Mutations in a nanobody designed against a GNAT family acetyltransferase

A phenylalanine on one helix of the target, a GNAT family acetyltransferase from Bacillota, was touched by all three CDR loops of the starting nanobody. All structures and binding outcomes described here were computed, and none was checked by experiment.

Target sequence: MEQLQFLPFDKSMLQECVDLYQQVFSKEPWFDCDERSDVESYFINFYNLNKFAGYVLKRDDKIIALSLGFLKPWIKGEEYYIDQFCVDYSCQGKGIGSFLLNSIKNDLAQKNIHAMMLNTEKDYPSYQFYIKNGFLCFQDIRVLGCEF

Starting nanobody: EVQLVESGGGLVQPGGSLRLSCAASGFTIDINPMAWFRQAPGKEREGVSGIVAMIDFKYYADSVKGRFTISSDNAKNTVYLQMNSLRPEDTAVYYCARASVNYKTLSEEESYKYWGKGTLVTVSS

Residues are numbered sequentially along each chain, without an antibody numbering scheme. The phenylalanine was target F99, contacted by nanobody I31 and P33 in CDR1, V52, M54 and I55 in CDR2, and Y103 in CDR3. Beside the helix, nanobody K104 and L106 formed backbone hydrogen bonds with F6 and L4 of the target's first strand. Each variant was made from, and compared with, the best design so far, called the parent sequence. All mutations were in the nanobody.

The I31F/N102K/Y103A variant was expected to be a much weaker binder and gave no reliable pose. In the parent sequence, I31 lay against target F99 and N102, Y103 lay against target F6 and F99, and nanobody N102 only grazed target Q110. Removing the tyrosine ring or adding bulk at position 31 could have disturbed this hydrophobic patch, but the effects were not separable.

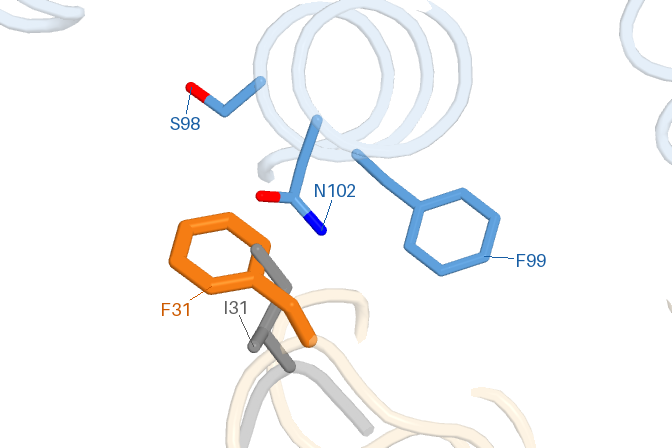
I31F near target S98, F99 and N102, with the old side chain gray, the new one orange and target residues blue. The close-ups each come from a single predicted structure, whose polar contacts are dashed; the text follows the consensus of the predictions, so the two can differ.

With I55W/V101L/K104L, computed binding went down sharply, and the complex could not be placed with confidence. I55 had fitted among target L4, G95, I96 and F99, where the helix begins, and tryptophan may have been too large there. The mutations in CDR3 could also have contributed, since V101 had touched target N106 and Q110, and K104 had rested on target L7.

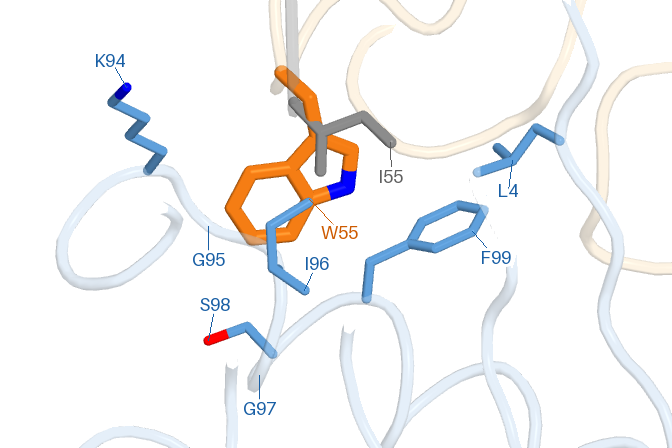
I55W, overlaid on the earlier pose, near target L4 and K94 through F99.

I31L/Y59H/Y103H was expected to bind more weakly, with no dependable pose. Y59 in CDR2 had covered target E2, while I31 and Y103 both met target F99. Histidine is smaller and more polar than tyrosine and may have covered these surfaces less well, although the change of branching at position 31 could also have mattered.

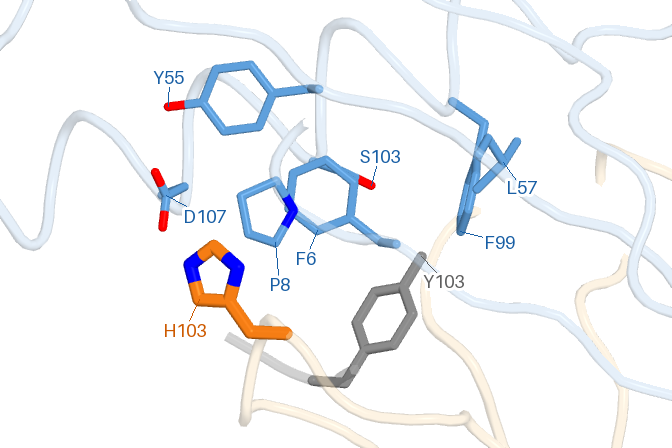
Y103H, overlaid on the earlier pose, near target F6, P8, Y55, L57, F99, S103 and D107.

I55R alone drove computed binding far down and left the pose uncertain. A long, charged side chain replaced the isoleucine lodged among target L4, G95, I96 and F99. This suggested a largely nonpolar recess with little room or compensation for a buried charge.

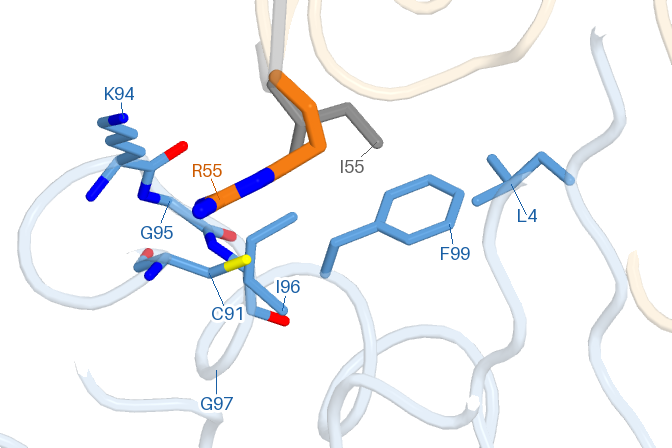
I55R, overlaid on the earlier pose, near target L4, K94, G95, I96 and F99.

A much weaker binder was also expected from P33Q, for which no convincing complex emerged. The proline had rested on target F99. Glutamine is longer, more polar and less restrictive of the backbone, so it may have crowded the ring or changed the shape of CDR1.

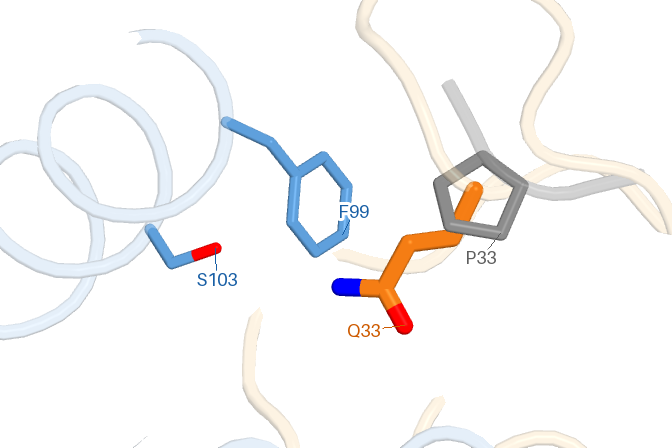
P33Q near target F99 and S103.

V101P raised computed binding and became the parent sequence. Proline kept the valine's contacts with target N106 and Q110, farther along the helix, and nanobody Y103 gained a hydrogen bond to target S103. Since the mutated residue had the same partners, the benefit plausibly came from holding CDR3 in a favorable shape.

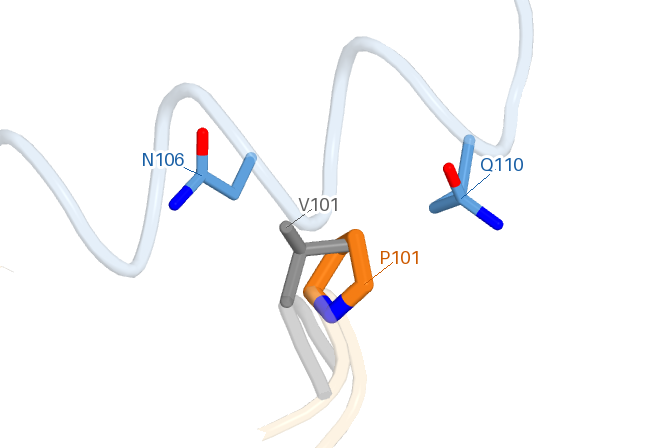
V101P near target N106 and Q110.

For F57E/L106I, computed binding fell a long way. The CDR2 phenylalanine had spread across target E2, Q3, L4 and R59. Glutamate formed a salt bridge with R59, but gave up that packing and brought a negative charge close to E2. I106 preserved the backbone bond and packing with target L4, and nanobody S107 gained a hydrogen bond to target Q3, while nanobody Y103 lost its contacts with target F99 and S103. The loss of the ring at position 57 seemed the likelier cause, though it was not tested alone.

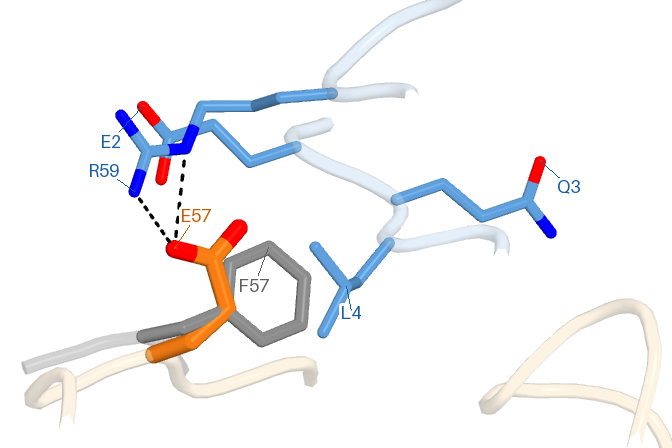
F57E near target E2, Q3, L4 and R59.

The M54L/K58T/T105V variant was expected to be a weaker binder. Methionine had reached target S98 and F99, whereas leucine met only F99. Valine still lay against target Q5 but lacked the hydroxyl with which threonine had hydrogen bonded to it. Position 58 hardly touched target E2 before or after. Either lost contact might have contributed.

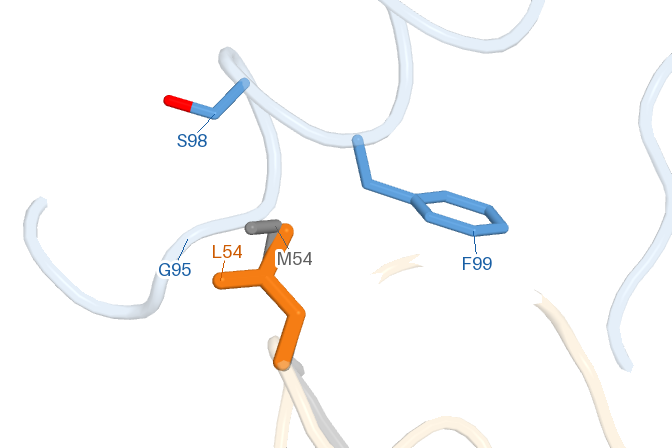
M54L near target G95, S98 and F99.

Computed binding dropped steeply with I31L/I55P/Y103A, and no pose could be trusted. In the parent sequence, I31 touched target N102, I55 filled its recess and made a backbone hydrogen bond to target R59, and Y103 engaged target F6, F99 and S103. Proline could have distorted CDR2 while alanine removed the ring from CDR3, probably weakening both footholds around target F99.

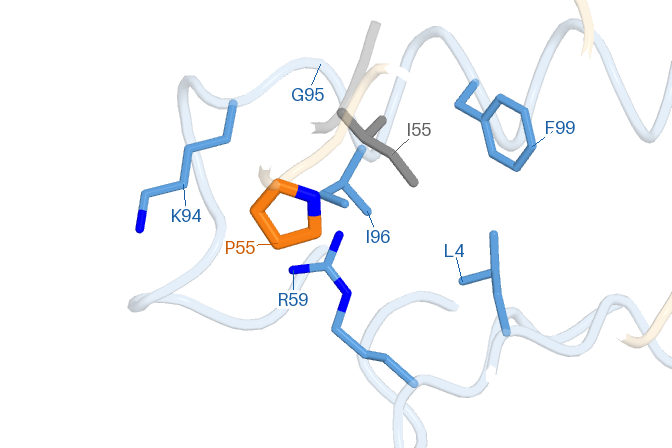
I55P, overlaid on the earlier pose, near target L4, R59, G95, I96 and F99.

N102K by itself was expected to weaken binding. The CDR3 asparagine had no persistent partner, and the lysine reached target Q110. That added contact did not explain the decline.

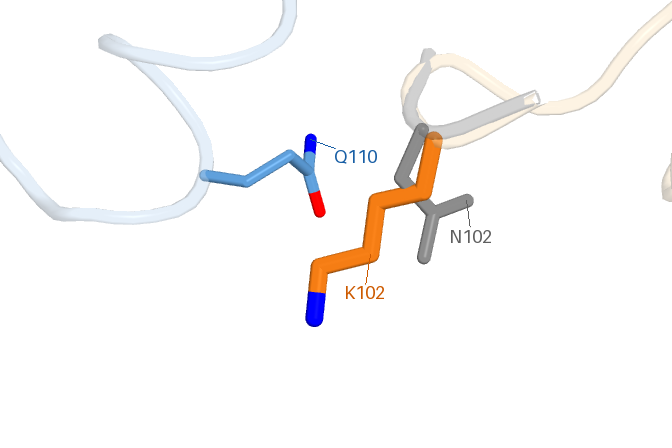
Nanobody N102K near target Q110.

With I31P/N102K/K104W, computed binding went up, and this variant became the parent sequence. Lysine 104 had rested on target L7, whereas tryptophan packed against target L4, Q5, F6 and F99, bridging strand and helix while keeping the backbone bond to F6. Nanobody Y103 gave up target F99 and S103 and gained L7 and P8. Nanobody V52 gained target L4, and P33 lost target F99. P31 only brushed the helix, and K102 again met target Q110. Because N102K had been unfavorable alone, the aromatic bridge was an appealing explanation, but a contribution from I31P could not be excluded.

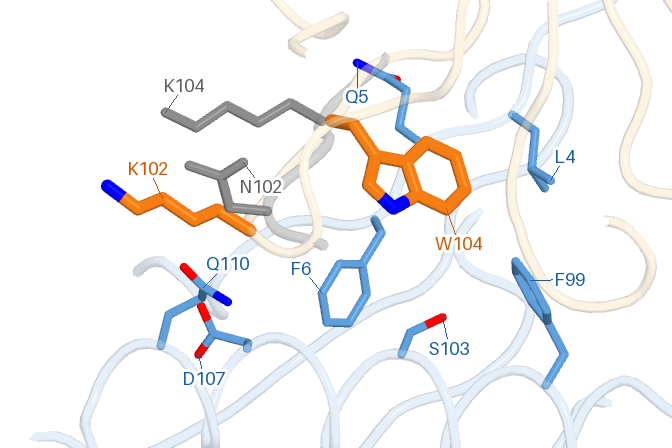
K104W and N102K near target L4, Q5, F6, F99, S103, D107 and Q110.

I55D/S107A was expected to be a far weaker binder, and its placement was unresolved. Aspartate put a charge where isoleucine had packed against target G95, I96 and F99, consistent with the earlier arginine result. Alanine also removed the hydroxyl of S107, a CDR3 residue that had hydrogen bonded to target Q3.

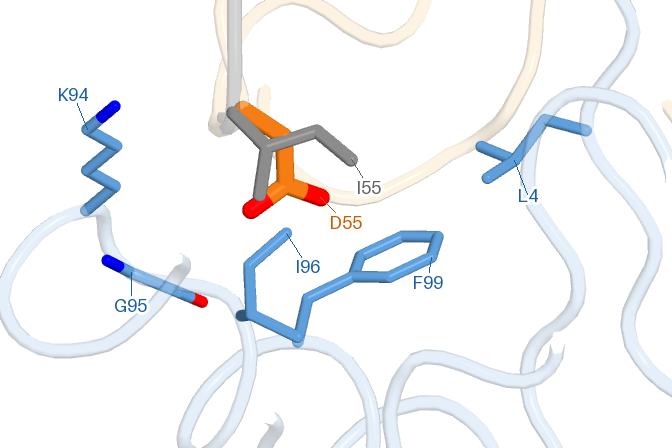
I55D, overlaid on the earlier pose, near target L4, K94, G95, I96 and F99.

The L106V/K113A variant was expected to be a stronger binder and was carried forward as the parent sequence. Valine kept the backbone bond to target L4 and packed on both Q3 and L4. Nanobody Y59 gained target M1, while M54 lost target S98, F57 lost target R59, and backbone bonds to target Q3 disappeared. Valine favors extended backbones and may have suited the strand pairing. Position 113 had no lasting contact in either form, but an indirect effect of removing its charge remained possible.

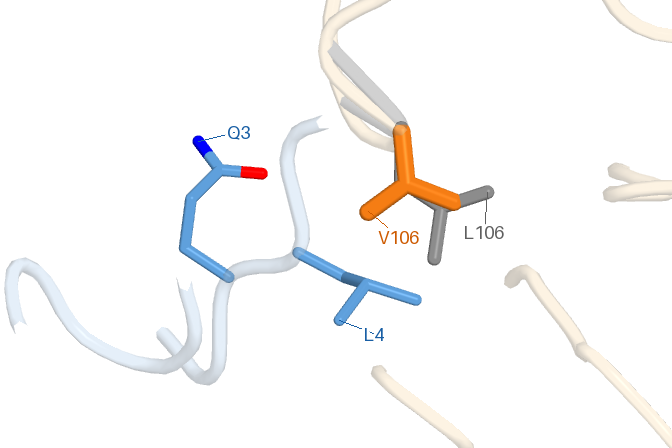
L106V near target Q3 and L4.

P31A/Y103F/T105S left computed binding about level, and the parent sequence was retained. Alanine touched target N102 as proline had, and phenylalanine reproduced the tyrosine's packing on target F6, L7, P8, Y55 and D107. Serine stayed against target Q5 but lost the hydrogen bond to it and the contact with Q3, while nanobody M54 regained target S98. Neither the tyrosine hydroxyl nor the bond to Q5 appeared essential in this combination.

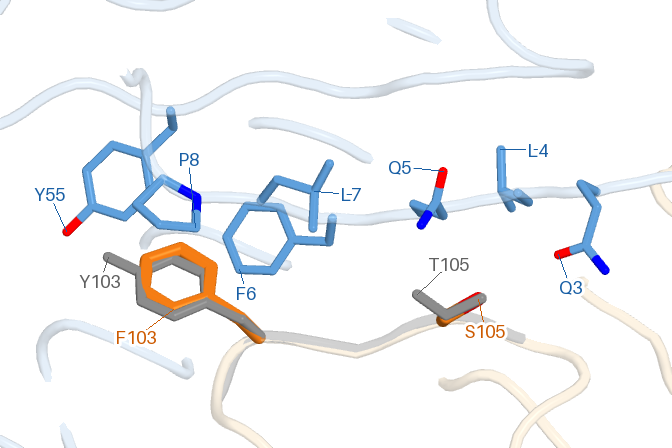
Y103F and T105S near target Q3 through P8 and Y55.

Computed binding went down heavily for P101K/S107F, which yielded no credible pose. P101 had packed on target N106 and Q110 and shared a backbone hydrogen bond with D107, and S107 had bonded to target Q3. Lysine may have loosened the loop, and phenylalanine replaced a small polar group with a bulky ring. Either could have unsettled CDR3.

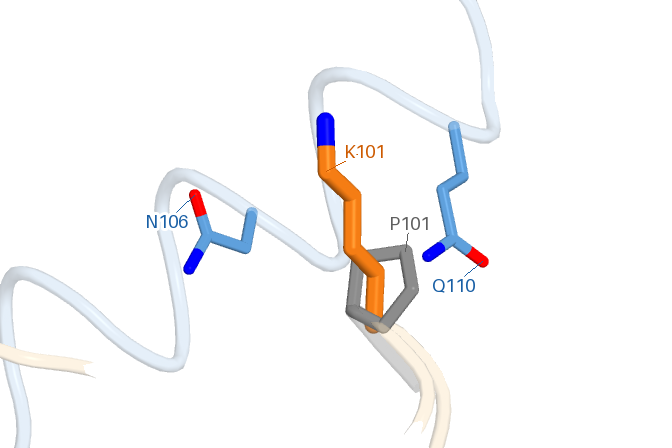
P101K near target N106 and Q110.

K58T made no appreciable difference to computed binding and was not adopted. Both side chains merely skimmed target E2, as expected for a peripheral position, and nanobody M54 picked up target S98. The result suggested that K58T had contributed little to the decline of M54L/K58T/T105V.

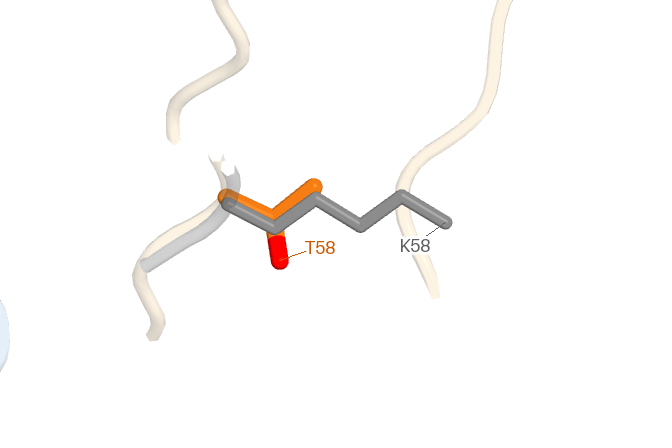
K58T, with no target residue close enough to be drawn.

K102E/W104Y was expected to bind about as well as the parent sequence, which stayed in place. Glutamate touched target Q110 just as lysine had, suggesting little preference for charge. Tyrosine kept the packing and backbone bond with target F6 and added a hydrogen bond to target S103, but lost L4, Q5 and F99. Nanobody F57 regained target R59, and Y59 lost target M1. The new polar bond may have offset the reduced packing, although the two mutations could have compensated for each other.

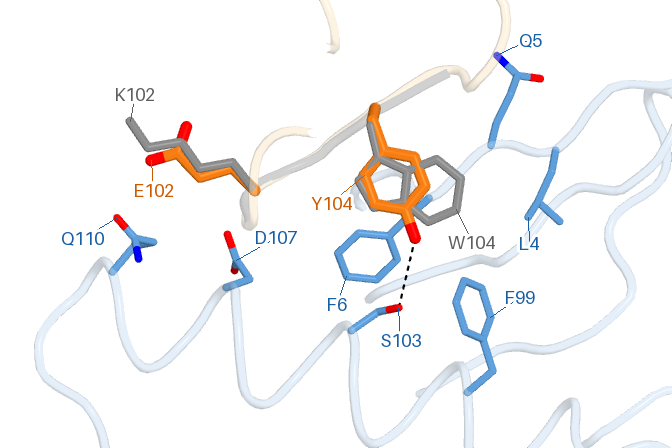
W104Y and K102E near target L4, Q5, F6, F99, S103, D107 and Q110.

With M54L alone, computed binding went down. Both residues packed on target F99, and nanobody P31 gained a backbone hydrogen bond to target N102, so the contacts offered no clear explanation. The flexible, unbranched methionine may have fitted the ring better, in keeping with the earlier variant containing this mutation.

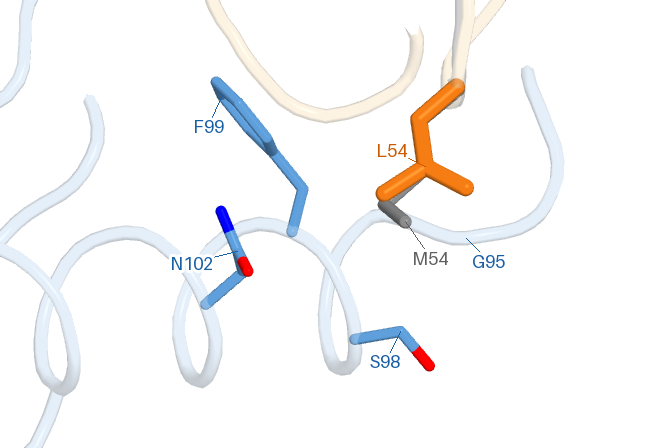
M54L near target G95, S98, F99 and N102.

The best design overall carried I31P/V101P/N102K/K104W/L106V/K113A. It had a confidently modelled interface and was expected to be a much stronger binder than the starting nanobody.

Final nanobody: EVQLVESGGGLVQPGGSLRLSCAASGFTIDPNPMAWFRQAPGKEREGVSGIVAMIDFKYYADSVKGRFTISSDNAKNTVYLQMNSLRPEDTAVYYCARASPKYWTVSEEESYAYWGKGTLVTVSS

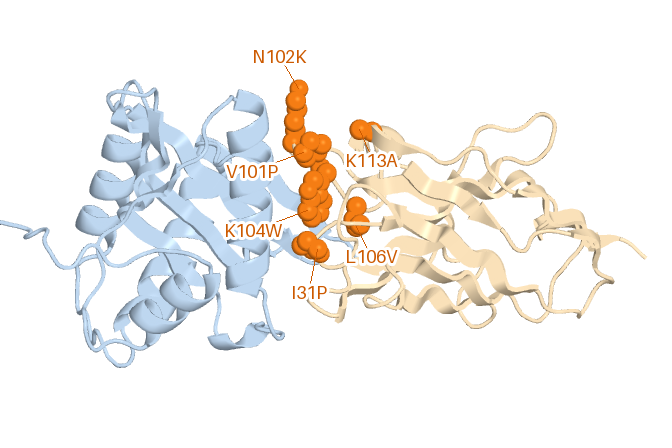
The final complex, with the target pale blue, the nanobody pale orange and side chains that differ from the start as orange spheres.

The predictions favored a binder that covered the nonpolar surface around target F99 while pairing its backbone with target L4 and F6. In CDR2, this meant isoleucine at 55 in the recess by target G95 and I96, methionine rather than leucine at 54, and probably a ring at 57 over target E2 to L4. In CDR3, they favored proline at 101 against the helix, tyrosine or phenylalanine at 103, and tryptophan at 104, with tyrosine comparable alongside K102E. The best design also had valine at 106 and a serine at 107 bonded to target Q3. Positions 31, 58, 102 and 105 allowed some variation, depending on the accompanying mutations. The predictions argued against arginine at 55 and glutamine at 33. Less directly, since these came in combinations, they disfavored tryptophan, proline or aspartate at 55, glutamate at 57, and alanine or histidine at 103.